# Side-chain choices for a minibinder against a Pseudomonas FecR domain

A binder at this site has to cover exposed leucines and aromatic rings while accommodating the charged and polar groups among them. The target is a FecR N-terminal domain-containing protein from Pseudomonas, and its mostly helical surface faces a three-helix, 86-residue minibinder. All structures and binding outcomes here are computed predictions, with no affinity measurements behind them.

Target sequence: MKPYFPYPLCDEILTQAAEWCLRLQEGNASVAEREAFAEWVQADPQHAFEYARVLETWELSNALPKAPVSAKPG

Starting binder: SKRKLLLRALLALTQHIVAFELFEASGASPEEFRDVKDAYRDAMKIIDAYKNEPGPDPRMDRIIRKFERMGNATLREAMRLYRAAN

This is the structural model for those sequences.
Amino acid sequence: MKPYFPYPLCDEILTQAAEWCLRLQEGNASVAEREAFAEWVQADPQHAFEYARVLETWELSNALPKAPVSAKPG
Amino acid sequence: SKRKLLLRALLALTQHIVAFELFEASGASPEEFRDVKDAYRDAMKIIDAYKNEPGPDPRMDRIIRKFERMGNATLREAMRLYRAAN
């Protein structure tokens, strides 16, 4: 089963999503910036989809151990 | 600046993960494996540029190391799958 991609990759939306991810992770986003993010996310389902992809990338980078763990699925 | 390069690295890694997912969906095809390798090289070029920027920033420096580990881990998994399928 593959991810459902009804749209081709859109570098513009991915770039906006990456900018939002880094901005929000800095921990100093203003009320106005958080409101702008909420509006951006709600404006287009693709915005939410692409942000989720970037957020997954961010979270995966945080979850990786410094050494591989022996977590074999089979 | 370091912040701009960190942004570009995050974007490149996201594209690297997408390339990996398409490669996995293709049954580890050679054509899609090339795309994974290209995305890896793009991401590492930006990470290297970040490392060459002067001015330590402990928070961002830690994040770039996490990005580097993820890029390496993703490529390593792609290589494992490729060998298993070919």

Each mutant is built from and compared with the baseline, the best design up to that point.

## L6Y and L7H

Together, L6Y and L7H are predicted to weaken binding. In binder helix 1, Leu6 rests on target Leu22, and Leu7 covers target Ala18, Glu19 and Leu22. The mutant cannot be placed reliably, but its more polar rings may suit this largely aliphatic patch poorly. Both leucines stay.

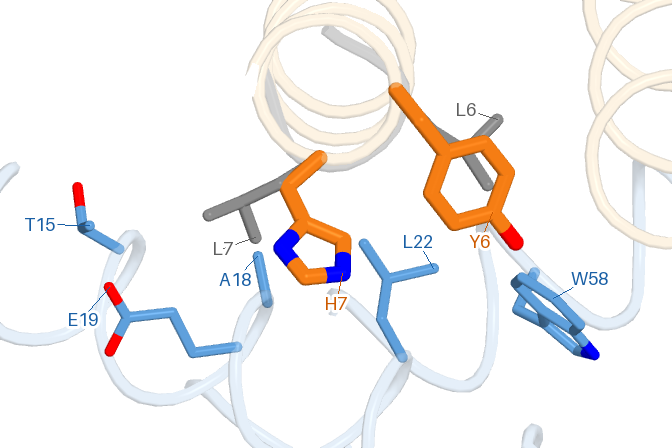
L6Y and L7H are overlaid on the earlier pose near target Ala18, Glu19 and Leu22, with old side chains gray, new ones orange and target residues blue. Here and below, any dashes link polar atoms that lie close in one sampled model; the text counts only contacts that most of the models share.

## L7I and M70L

The mutant carrying L7I and M70L strongly outperforms the baseline in silico. Binder Ile7 keeps target Ala18 and Glu19 but leaves Leu22. In helix 3, binder Leu70 holds target Leu60 and Ser61 and trades Thr57 for Leu64. Reaching another leucine may improve the hydrophobic fit, although neither replacement is isolated. Both carry forward.

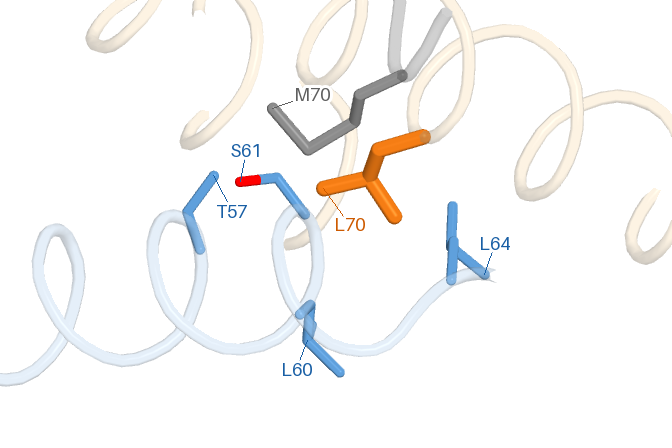
M70L is shown with target Thr57, Leu60, Ser61 and Leu64.

## V18T and R76A

With V18T and R76A, predicted binding is sharply reduced. Binder Val18 in helix 1 touches target Phe5, whereas binder Arg76 in helix 3 has no stable target partner. No dependable complex emerges, so contacts cannot show which replacement is responsible. The baseline stands.

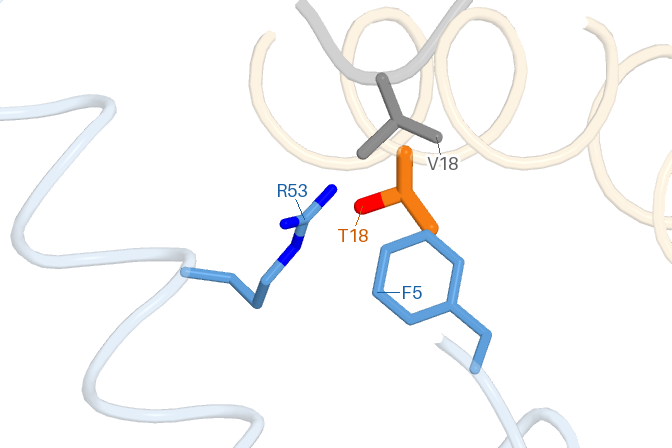
V18T appears beside target Phe5 and Arg53.

## Q15R and I17R

Introducing Q15R and I17R into helix 1 is predicted to strengthen binding greatly. Binder Gln15 only grazes target Leu9 and Leu14. Arginine lies against both, hydrogen-bonds to the Leu9 backbone and forms a salt bridge with target Asp11. Binder Arg17 keeps isoleucine's contact with target Leu60 and adds Thr57, while binder Val18 gains target Leu9.

Arginine's hydrocarbon stem and charged tip plausibly suit leucines beside a carboxylate, though the gain belongs to the pair. Both enter the baseline.

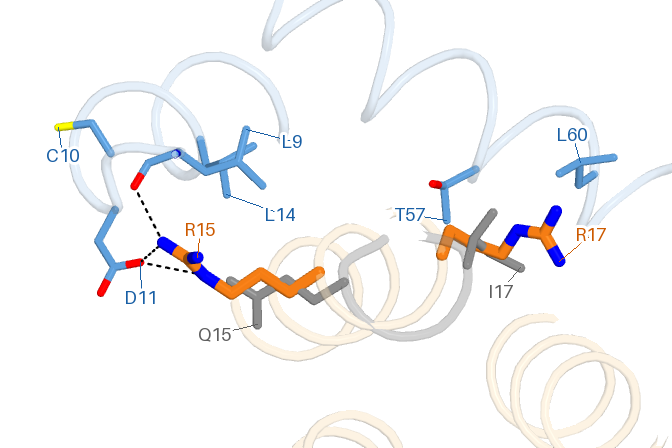
Q15R and I17R are drawn with target Leu9, Asp11, Leu14, Thr57 and Leu60.

## L11A

L11A alone gives a better predicted binder. In helix 1, binder Leu11 contacts target Asp11, Leu14 and Thr15, while alanine touches only Leu14. Elsewhere, binder Ile7 gains target Ala18 and Leu22, and binder Leu10 also gains target Leu22. Binder Arg15 loses its backbone hydrogen bond, and binder Ala73 leaves target Leu64. A smaller side chain may let the helix settle more comfortably. The replacement is kept.

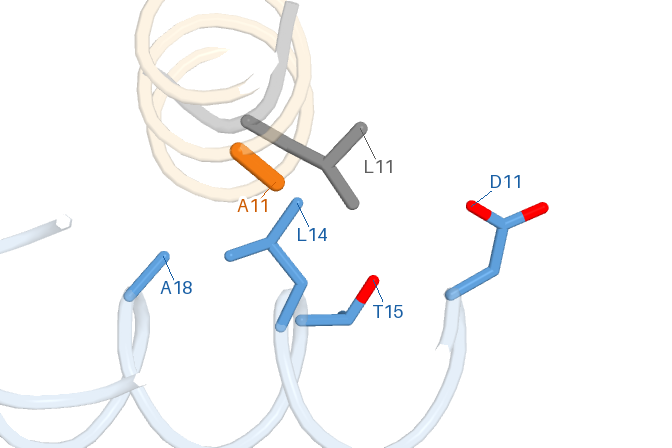
L11A is shown among target Asp11, Leu14, Thr15 and Ala18.

## K4R and V18T

The combination of K4R and V18T is predicted to be neutral and is not adopted. Binder position 4, in helix 1, makes no lasting contact either way. Binder Val18 contacts target Leu9 and Arg53, whereas threonine touches Phe5 and hydrogen-bonds to Arg53. This tolerance suggests that the earlier loss with V18T involves R76A or the different baseline.

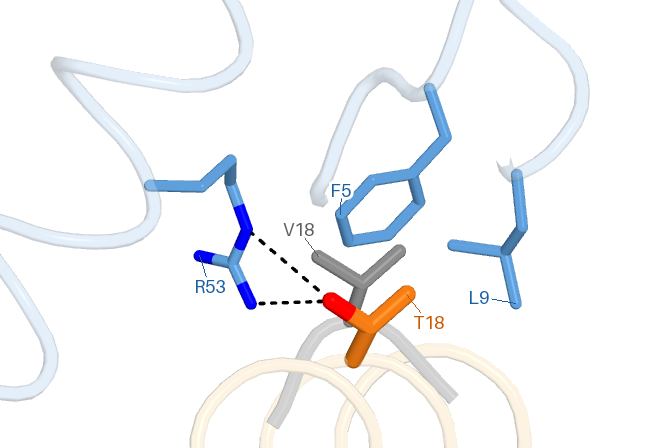
V18T appears with target Phe5, Leu9 and Arg53.

## L22F and R59K

Predicted binding is unchanged by L22F and R59K. At binder position 22 in helix 1, phenylalanine retains target Phe5 and adds Tyr4. Binder Arg59 in helix 3 brushes target Leu22, Gln25 and Glu26, while lysine finds no regular partner. The extra aromatic contact brings no evident net benefit, and neither replacement is kept.

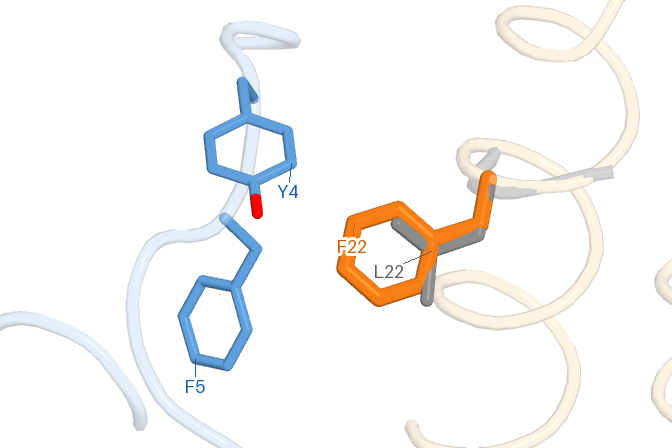
L22F is drawn beside target Tyr4 and Phe5.

## A11V and I63Y

A11V with I63Y performs about like the baseline in silico. Binder Val11 adds target Thr15 to Leu14, and binder Tyr63 in helix 3 adds target Leu22 to Trp58. Binder Arg15 regains its backbone hydrogen bond, but binder Leu10 loses target Cys21 and Leu22. Such gains and losses may cancel, and the baseline remains.

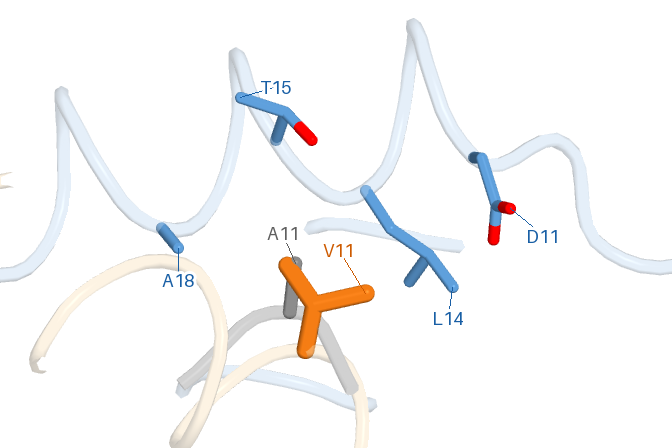
A11V is shown with target Asp11, Leu14, Thr15 and Ala18.

## A11T and L22E

Pairing A11T with L22E leaves predicted binding unchanged. Binder Thr11 touches target Leu14 as alanine does, while binder Glu22 gives up leucine's contact with target Phe5. That contact appears dispensable, though a new hydrogen bond from binder Arg59 to the target Gln25 backbone could compensate. Neither replacement carries forward.

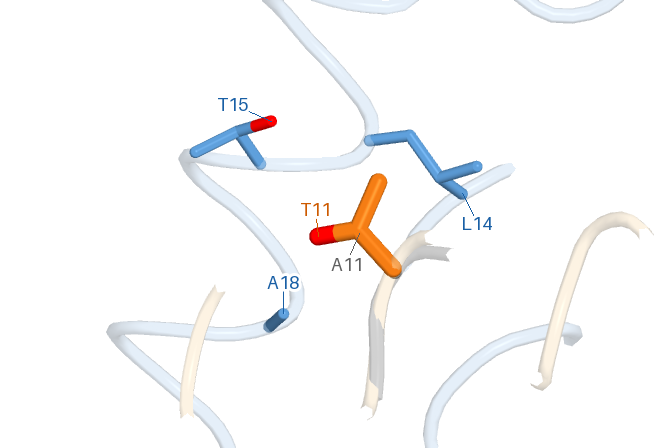
A11T appears near target Leu14, Thr15 and Ala18.

## R15L

R15L is predicted to be strongly deleterious. Binder Leu15 still lies against target Leu9 and Leu14 but cannot form the salt bridge to Asp11. Binder Lys66 also loses target Asn62, and a new salt bridge from binder Arg17 to target Glu56 does not rescue the mutant. Hydrophobic contact alone seems insufficient at binder position 15, so arginine stays.

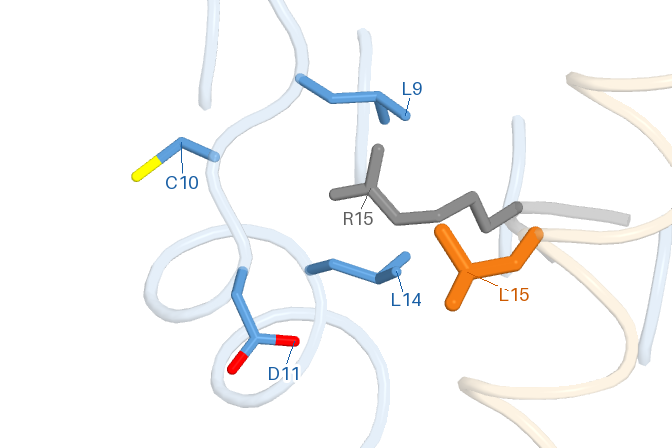
R15L is drawn with target Leu9, Cys10, Asp11 and Leu14.

## R15F

The R15F mutant is a far poorer predicted binder and is set aside. Phenylalanine offers a broad nonpolar face but no charge to pair with target Asp11. Losing that pairing is a likely cause, although the mutant has no trustworthy pose to inspect.

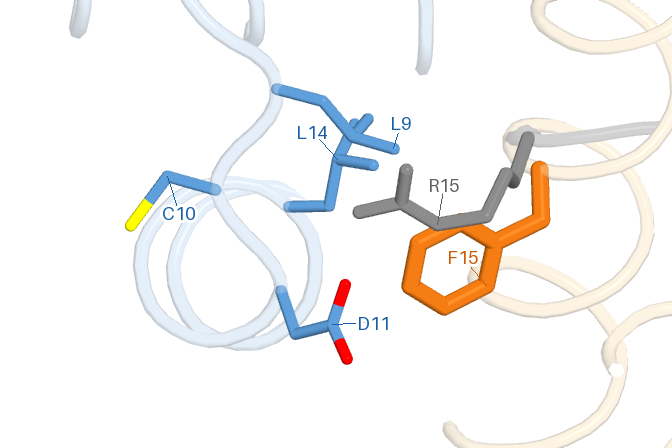
R15F is shown near target Leu9, Asp11 and Leu14.

## R59Y

R59Y is predicted to be neutral. Binder Tyr59 skims target Gln25 and Glu26 much as arginine does, without reaching target Leu22. This peripheral position appears to contribute little, and the baseline is retained.

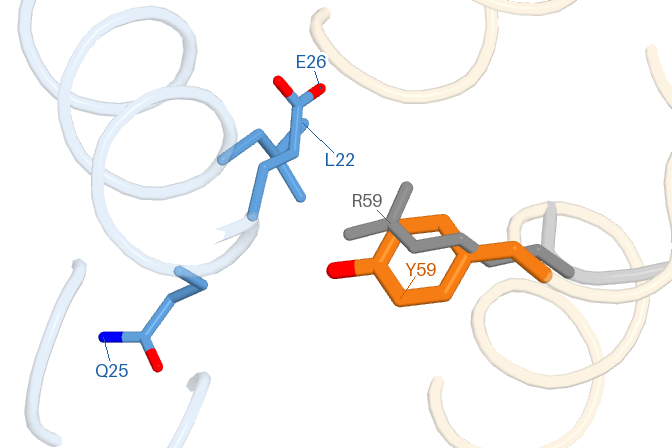
R59Y appears beside target Leu22, Gln25 and Glu26.

## R34K and R59K

With R34K and R59K, predicted binding stays about the same. Binder position 34 in helix 2 has no persistent target contact before or after, and binder Lys59 drops only glancing ones. Both replacements conserve charge, and neither is kept.

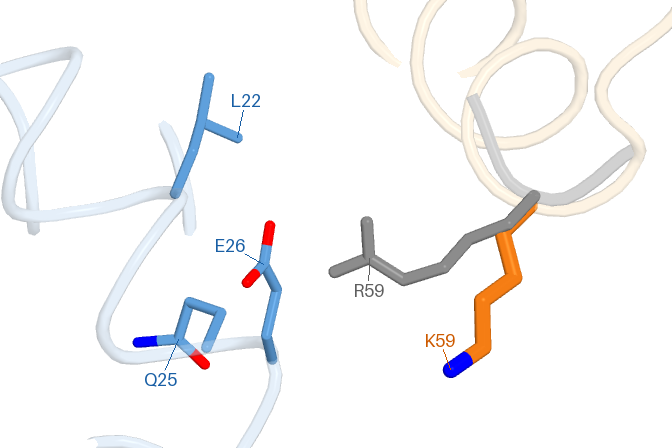
R59K is drawn with target Leu22, Gln25 and Glu26.

## I46A and P56E

The mutant with I46A and P56E roughly matches the baseline in silico and is not adopted. Neither binder position, 46 in helix 2 or 56 in a loop, steadily engages the target in either design. Binder Arg15 recovers its hydrogen bond to the target Leu9 backbone while binder Thr14 loses its own to target Thr57, shifts that direct contacts do not explain.

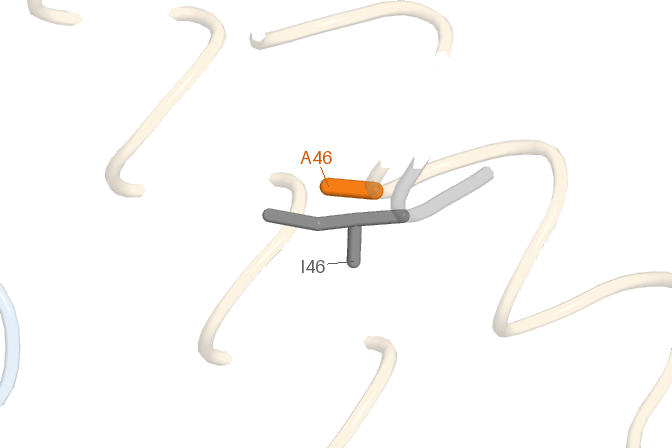
I46A is shown with no target residue near enough to draw.

## R15G

R15G greatly underperforms in silico. Glycine removes the side chain that spans target Leu9, Leu14 and Asp11, and it may also loosen the helix. The modelled complex is uncertain, but as with leucine and phenylalanine, the result fits a need for the salt bridge. Binder Arg15 remains.

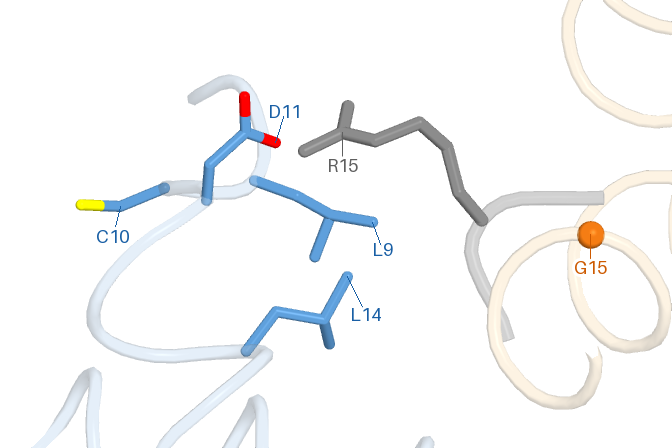
R15G is overlaid on the earlier pose beside target Leu9, Asp11 and Leu14.

## L10V and V18W

Combining L10V and V18W is predicted to be neutral. In helix 1, binder Leu10 reaches target Ala18, Cys21, Leu22, Val54 and Thr57, while valine meets only Ala18 and Trp58. Binder Trp18 keeps target Leu9 and Arg53 and adds Pro3 and Phe49. The larger ring may offset the lost packing, but the two effects are not separated. Neither replacement is kept.

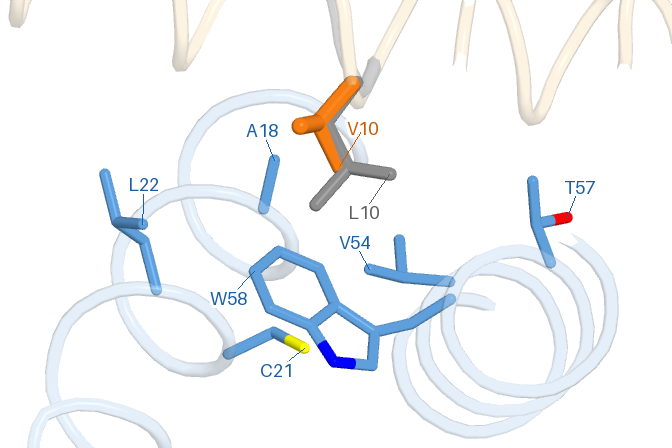
L10V appears among target Ala18, Cys21, Leu22, Val54, Thr57 and Trp58.

## The design with L7I, L11A, Q15R, I17R and M70L

The best design overall is the baseline established by L11A, a far better predicted binder than the start, with a confidently modelled interface.

Final binder: SKRKLLIRALAALTRHRVAFELFEASGASPEEFRDVKDAYRDAMKIIDAYKNEPGPDPRMDRIIRKFERLGNATLREAMRLYRAAN

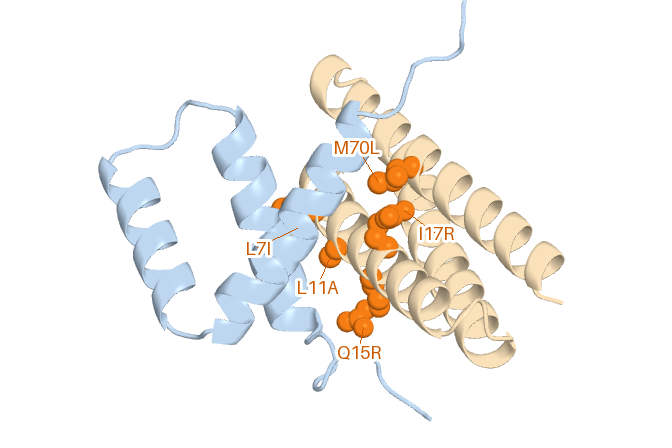
The final complex shows the target in pale blue, the binder in pale orange and side chains that differ from the start as orange spheres.

## What the predictions favor

The clearest preference is for arginine at binder position 15, lying across target Leu9 and Leu14 and pairing with Asp11. Nearby, the predictions favor a residue smaller than leucine at binder position 11: alanine serves, and valine and threonine are tolerated in paired replacements.

Helix 1 supplies much of the remaining modelled interface. Aliphatic binder residues Leu6, Ile7 and Leu10 cover the patch around target Ala18 and Leu22, binder Thr14 hydrogen-bonds to target Thr57, and binder Arg17 lies along target Thr57 and Leu60. From helix 3, hydrophobic binder residues Ile63, Phe67 and Leu70 together cover target Trp58, Leu60 and Leu64, while binder Lys66 hydrogen-bonds to target Asn62. Support for these choices comes from contacts or paired replacements only.

The predictions argue against nonpolar residues or glycine at binder position 15, leucine at 11, and the combination of tyrosine at 6 with histidine at 7. V18T together with R76A also warrants caution. Mutants that add aromatic bulk at binder position 18, 22, 59 or 63 show no net predicted gain.